# Designing a minibinder against phosphoglycerate mutase

The target was phosphoglycerate mutase, with this sequence: MKTIYFVRHGRTLFNHLWKVQGISDTPLTDIGEQKAAELGAVFKAQNISFDAAYTSDLGRTRRTSRLILDNSANPDLSPIETKNLREVSFGMFEGDPNDEAWGRVSEEMNIPELRGDSPDEIKIRALAALKELDTTGLAESYDDVKTRINAILSVFAHAKEETFLAVSHGLYISCLIYMLSEEKIHVSAIENTSVTKVIFENGVFKIAYIGRTENL

The starting minibinder was: NEEVEDPFELASDYLKYLAEYSKDPNGRKFAAEKRAEFKEEYNEAVENGEEIELEDLKEEFEDIIDEFEEKYGLDKMAKRIYNDIKRILQ

This is the structural model for those sequences.
Amino acid sequence: MKTIYFVRHGRTLFNHLWKVQGISDTPLTDIGEQKAAELGAVFKAQNISFDAAYTSDLGRTRRTSRLILDNSANPDLSPIETKNLREVSFGMFEGDPNDEAWGRVSEEMNIPELRGDSPDEIKIRALAALKELDTTGLAESYDDVKTRINAILSVFAHAKEETFLAVSHGLYISCLIYMLSEEKIHVSAIENTSVTKVIFENGVFKIAYIGRTENL
Amino acid sequence: NEEVEDPFELASDYLKYLAEYSKDPNGRKFAAEKRAEFKEEYNEAVENGEEIELEDLKEEFEDIIDEFEEKYGLDKMAKRIYNDIKRILQ
Repeated sequence: MKTIYFVRHGRTLFNHLWKVQGISDTPLTDIGEQKAAELGAVFKAQNISFDAAYTSDLGRTRRTSRLILDNSANPDLSPIETKNLREVSFGMFEGDPNDEAWGRVSEEMNIPELRGDSPDEIKIRALAALKELDTTGLAESYDDVKTRINAILSVFAHAKEETFLAVSHGLYISCLIYMLSEEKIHVSAIENTSVTKVIFENGVFKIAYIGRTENL
Repeated sequence: NEEVEDPFELASDYLKYLAEYSKDPNGRKFAAEKRAEFKEEYNEAVENGEEIELEDLKEEFEDIIDEFEEKYGLDKMAKRIYNDIKRILQ
């Protein structure tokens, strides 16, 4: 049996400004850093040790992983950076106000239920439309994200380690849940610095819980 | 409060952005030093029971960014963020 603790990075400047933040990167806020350090202490207090740690290669997840690990039972672990844990790339929409970006997709692709404050499940289903509008060639559909999710899950399935920290991003983790649940779990949002626990047993990845900050 | 903007925190977060993401190492050092001074002044005012006027905070912040831009420049994304923050602080 393997256990993977997926963590959404701490709050950032773009989260504060409500801007689209995929491959764009801004620093954690002071509160975001505090919450990441506190999460590390929660893992430690609950006697949860990590055999290995992974992070996306973006600054906000790297910083979050370091803060968690420094305050955990495993301060000497060095997280492995991978593009397979990156947030969904939003292409030309990166850095735009959230309402404007999703509003443009809604209007131009005729998706009237889509708004900036829509649940992640609606945004996941709209990613293909966003990619179709994107002129940069960098935007990702849900299928593109699934390919990266399956790649990192294969790494965990074949690794010798049993307990993993995996620091990633909100919409990515929502895509993970959507995929693992066969599109039956409809995630509204993943909180900053929250934990989604996945168990690998008998060749199957299963969701144990979504979005906890305690009782891990 | 989920809808409350904190002008000091927003300005401080932007200085942190420059301290971490500016291409020029001297610019990063400048931004980090100015952020530390900005936070110290704010903390001292709060400790002494002083009120900080939004207009004074905005003026100090803009003076710091004007100096940063003159010495080190602002890239396209940094300018976009700064303009957004200025509108919020109006």

All structures and effects on binding described here were computed rather than measured.

## Binder helices 3 and 2

Trial 1 made the substitution E62L in helix 3, where the glutamate had no lasting contact with the target. Predicted binding was essentially unchanged from the reference, meaning the best design so far, here the starting one. Leucine was equally out of reach, and the substitution was not kept.

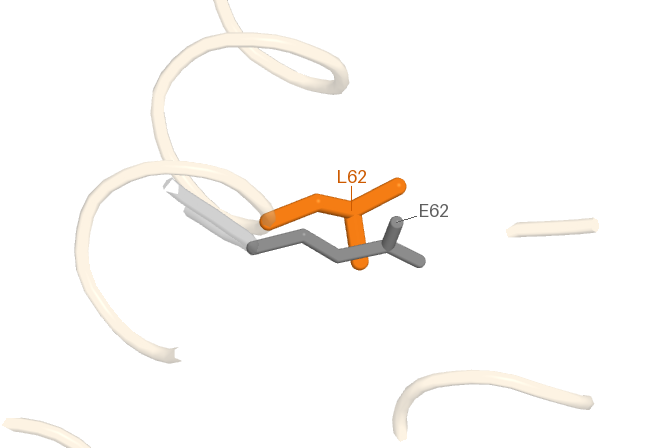
E62L, with the old side chain gray and the new one orange; target residues, blue in close-ups, are too distant to appear. Here and below, any dashes link polar atoms that lie close in one sampled model; the discussion ignores those that don't recur across predictions.

Trial 2 introduced N43Y at a helix 2 position that also lay off the interface. The change was computed to be neutral, and the reference stayed. Tyrosine found no partner, and a new salt bridge from binder E3 to target R11 brought no evident benefit.

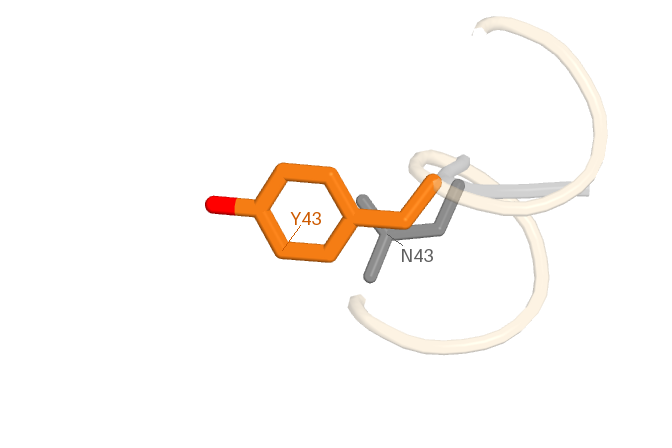
N43Y, with no target residue near enough to draw.

## Binder helices 1 and 4

Trial 3 combined K16E with I88S. In helix 1, K16 had rested against target P27, hydrogen-bonded to the backbone of L28 and formed salt bridges with D30 and E33. In helix 4, I88 had only grazed target L17. The variant was a far poorer predicted binder and was discarded. E16 retained just the P27 contact, S88 touched nothing, and binder D13 now sat near the similarly charged target D30. Reversing a charge beside an acidic patch was the likelier cause, although the pair could not be separated.

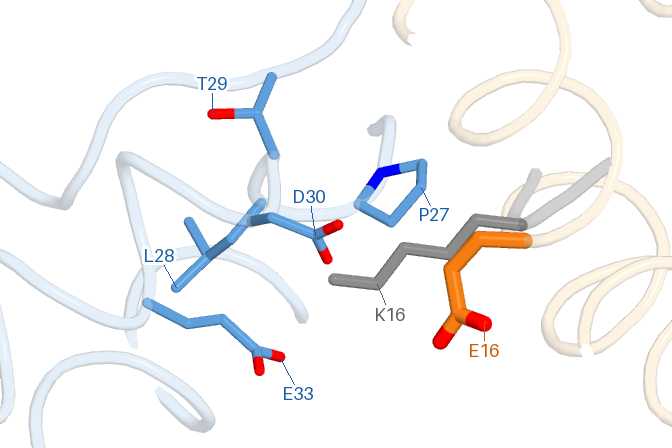
K16E beside target P27, L28, T29, D30 and E33.

Trial 4 tested V4I, early in helix 1, where valine made no persistent target contact. This design was predicted to bind more tightly and became the reference. Isoleucine did not reach the target either, but binder D6 gained a hydrogen bond to target H16, suggesting an indirect effect on how the helix sat.

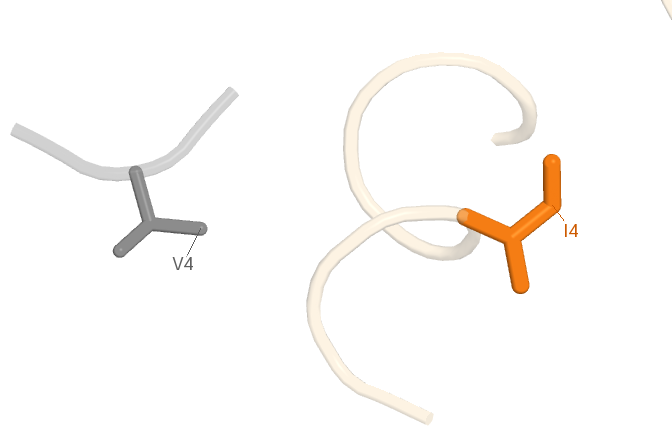
V4I, with the old binder laid onto the new pose and no target residue close enough to show.

In trial 5, Y14F removed the hydroxyl from a helix 1 tyrosine that brushed target L13. Predicted binding hardly moved, so tyrosine stayed. Phenylalanine lost that faint contact, which apparently contributed little.

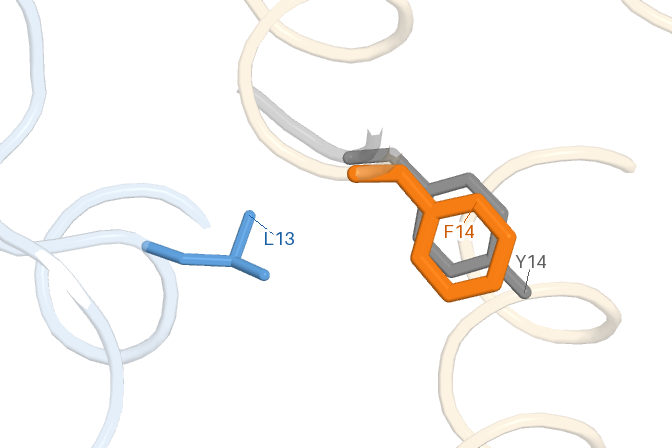
Y14F near target L13.

Trial 6 made R80P in helix 4. The arginine had formed a salt bridge with target D96 and a hydrogen bond to the G95 backbone, despite lying near the positive K19. The substitution was computed to be unfavorable and was dropped. Proline made no target contact, and the bond from binder D6 to target H16 also vanished. Lost polar interactions could explain this, as could proline's tendency to disrupt helices.

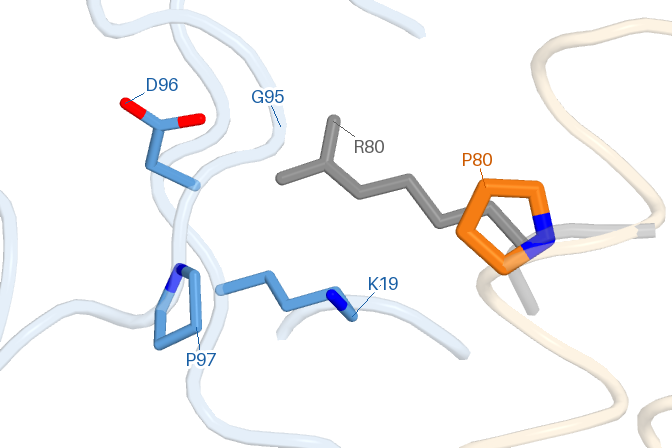
R80P with target K19, G95, D96 and P97.

Trial 7 changed the next residue with I81T, where isoleucine had leaned against target F14. The result was a better predicted binder and the new reference. Threonine preserved that contact, while binder M77 settled against target G95, binder I85 met target L17, and binder D13 hydrogen-bonded to target H16. The smaller side chain may have let helix 4 sit closer.

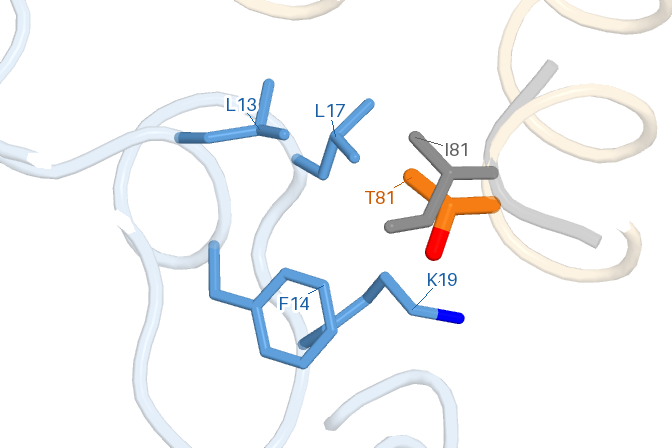
I81T among target L13, F14, L17 and K19.

## The target loop from D25 to P27

Trial 8 introduced Y21I in helix 1. The tyrosine had lain across target D25, T26 and P27 and hydrogen-bonded to D25. The variant was predicted to bind more weakly and was set aside. Isoleucine lost touch with the loop, presumably because it lacked both the ring's reach and the hydroxyl.

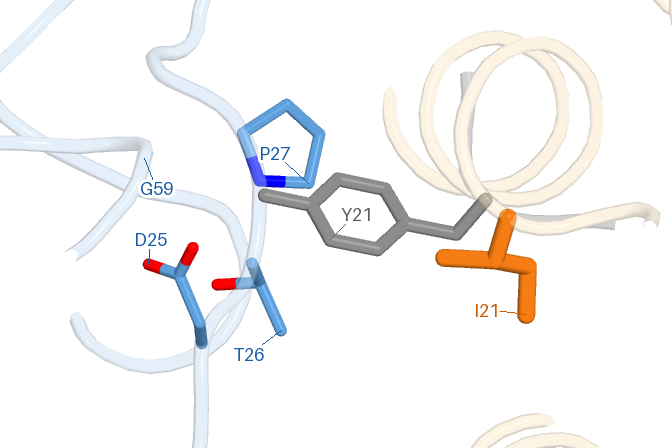
Y21I opposite target D25, T26, P27 and G59.

Trial 9 paired Y17V with Y21T. One helical turn from Y21 and its loop contacts, binder Y17 had nestled against target L13, T26 and P27. Together the substitutions were computed to be strongly unfavorable, and both tyrosines remained. V17 still met target L13 and P27, but T21 reached only P27, and binder K16 slipped off that proline. Small side chains probably left the loop poorly covered, though each one's share was unknown.

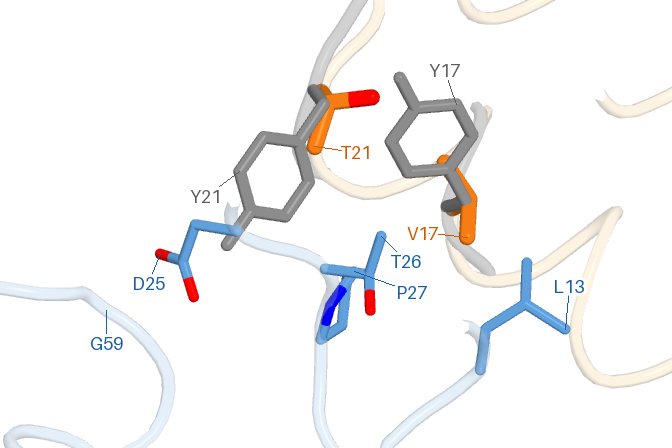
Y17V and Y21T with target L13, D25, T26, P27 and G59.

Trial 10 returned to the tyrosine spanning target D25 to P27, this time with Y21E. A poorer predicted binder resulted, leaving the reference in place. Glutamate touched only P27 and would normally be unable to donate a hydrogen bond to D25. Since both a nonpolar and a charged replacement fell short, the site seemed to suit a large ring carrying a donor.

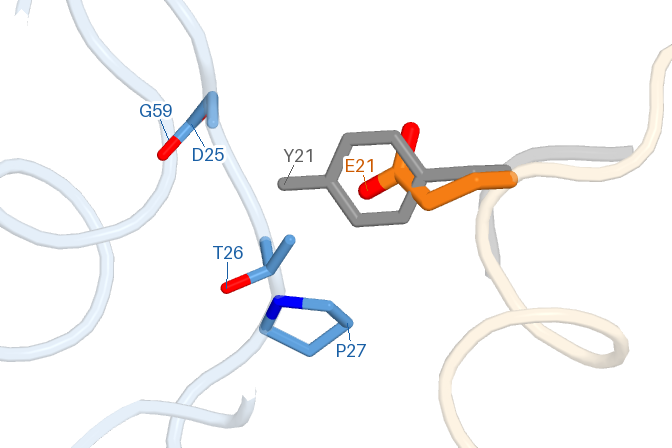
Y21E facing target D25, T26, P27 and G59.

## Around target P27, D30 and E33

Trial 11 made K16F, replacing the lysine that engaged target P27, the L28 backbone, D30 and E33. The design was predicted to bind much more weakly and was not retained. Phenylalanine kept only the P27 contact. Binder L10 lost target L17, and the hydrogen bond from binder D13 to target H16 gave way to one from binder E5. As with K16E, the polar network disappeared, suggesting that nonpolar contact could not replace the charged amine.

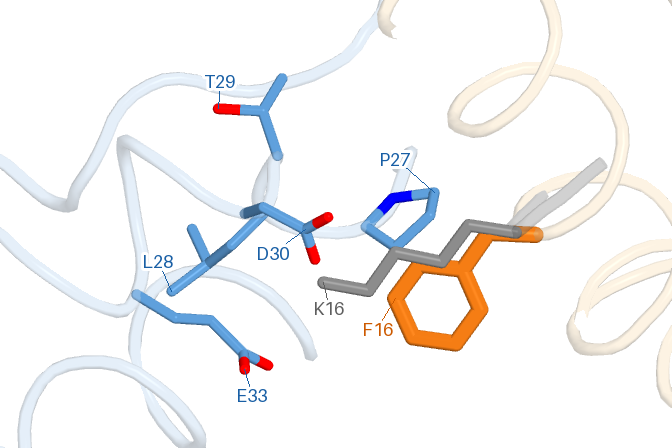
K16F next to target P27, L28, T29, D30 and E33.

In trial 12, E20W replaced a helix 1 glutamate that only skimmed target P27. This proved unfavorable in the calculations, so glutamate stayed. Tryptophan made fuller contact with P27, as aromatic rings often do with proline, and the contacts therefore did not explain the loss.

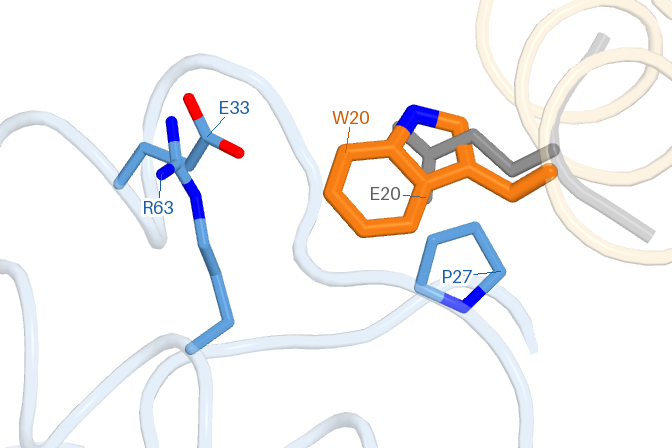
E20W near target P27, E33 and R63.

Trial 13 combined K16R with R80I. The lysine had tied into target P27, L28, D30 and E33, while the arginine had paired with target D96 near K19. The combination was a much poorer predicted binder and was abandoned. R16 maintained the lysine's interactions and also lay against E33, but approached the positive target R63. I80 lost the salt bridge and merely grazed target K19. Repulsion from R63, the missing bridge (also absent with R80P) or both could have been responsible.

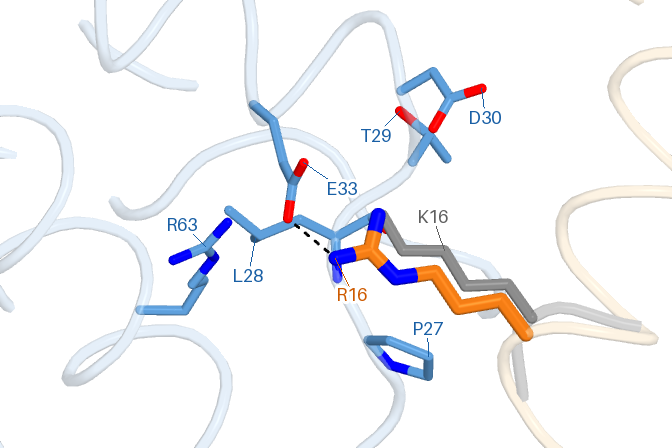
K16R with target P27, L28, T29, D30, E33 and R63.

## The region near target L13, and outlying positions

Trial 14 joined D13A to A78M. In helix 1, D13 had hydrogen-bonded to target H16 and rested against T29, whereas A78 in helix 4 had no regular contact. The pair was computed to be favorable, and both substitutions entered the reference. A13 now met target L13, while M78 stayed clear of the target. Binder E9 gained contact with target I31, and binder K16 lost its bridge to D30. Exchanging an acid near target D30 for a small nonpolar group plausibly helped, but neither substitution was tested alone.

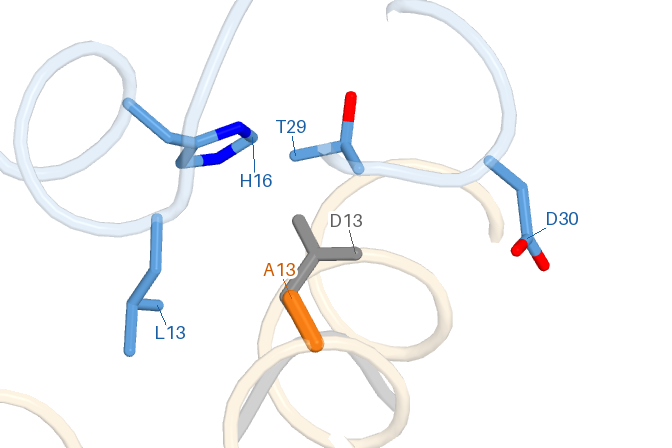
D13A amid target L13, H16, T29 and D30.

Trial 15 tested K34G in helix 2, at a lysine with no sustained target contact. The design was a comparable predicted binder and was not adopted. Glycine likewise touched nothing, and binder T81 lost its contact with target F14 at no clear cost.

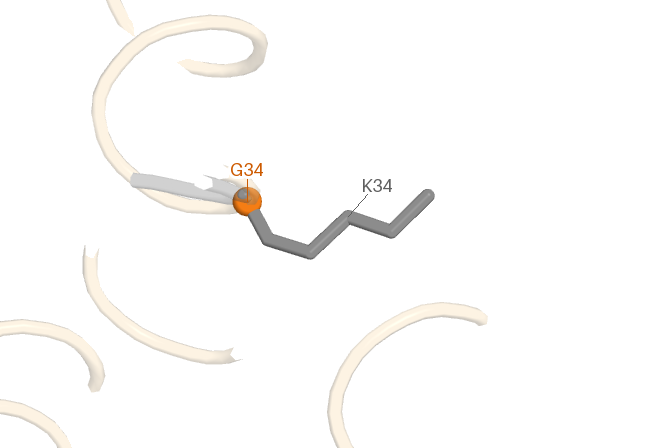
K34G, with no target residue within drawing range.

Trial 16 tried Y14F on the updated reference, whose tyrosine still brushed target L13. Again the substitution was computed to be neutral, and the reference stood. Phenylalanine kept the light contact this time, so the hydroxyl appeared dispensable in both backgrounds.

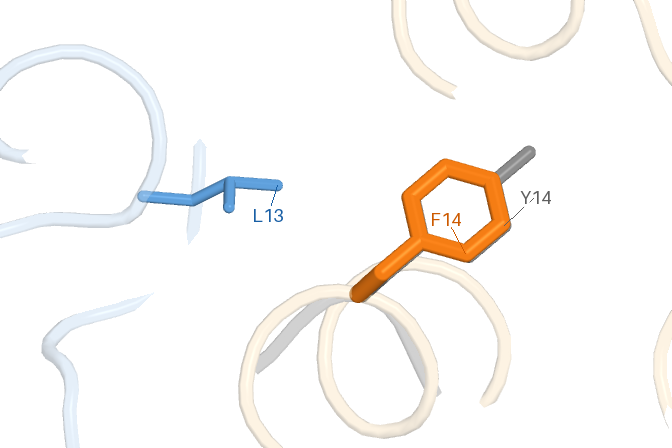
Y14F alongside target L13.

## The complete interface

The best design came from trial 14 and carried V4I, D13A, A78M and I81T. It was a far better predicted binder than the start, with a confidently modelled interface.

Its sequence was: NEEIEDPFELASAYLKYLAEYSKDPNGRKFAAEKRAEFKEEYNEAVENGEEIELEDLKEEFEDIIDEFEEKYGLDKMMKRTYNDIKRILQ

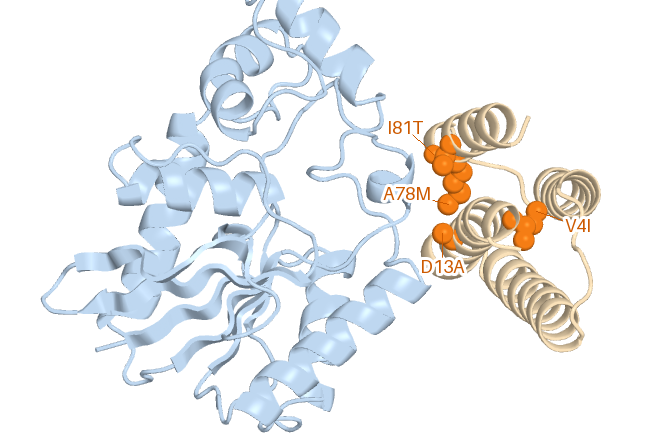
The final complex, with the target pale blue, the binder pale orange and side chains that differ from the start as orange spheres.

The predictions favored an interface carried by helices 1 and 4. The clearest preferences were lysine at binder position 16, reaching the target's L28 backbone and E33, and tyrosine at 21, covering target D25 to P27. Tyrosine at 17 and arginine at 80, the partner of target D96, also appeared worth keeping. Threonine was favored over isoleucine at 81, facing target F14, and alanine at 13 was favored at least in company with M78.

Other contacts were modelled but never tested by substitution. Nonpolar binder L10, M77 and I85 covered target F14 and L17, binder R35 and K39 paired with target D30, binder D84 paired with target K19, and binder D6 hydrogen-bonded to target H16.

The predictions argued against losing the positive charge at binder position 16, shrinking the tyrosines over the loop, and placing tryptophan at 20 or proline at 80. Positions off the interface mostly mattered little, although V4I showed that one could improve predicted binding without touching the target.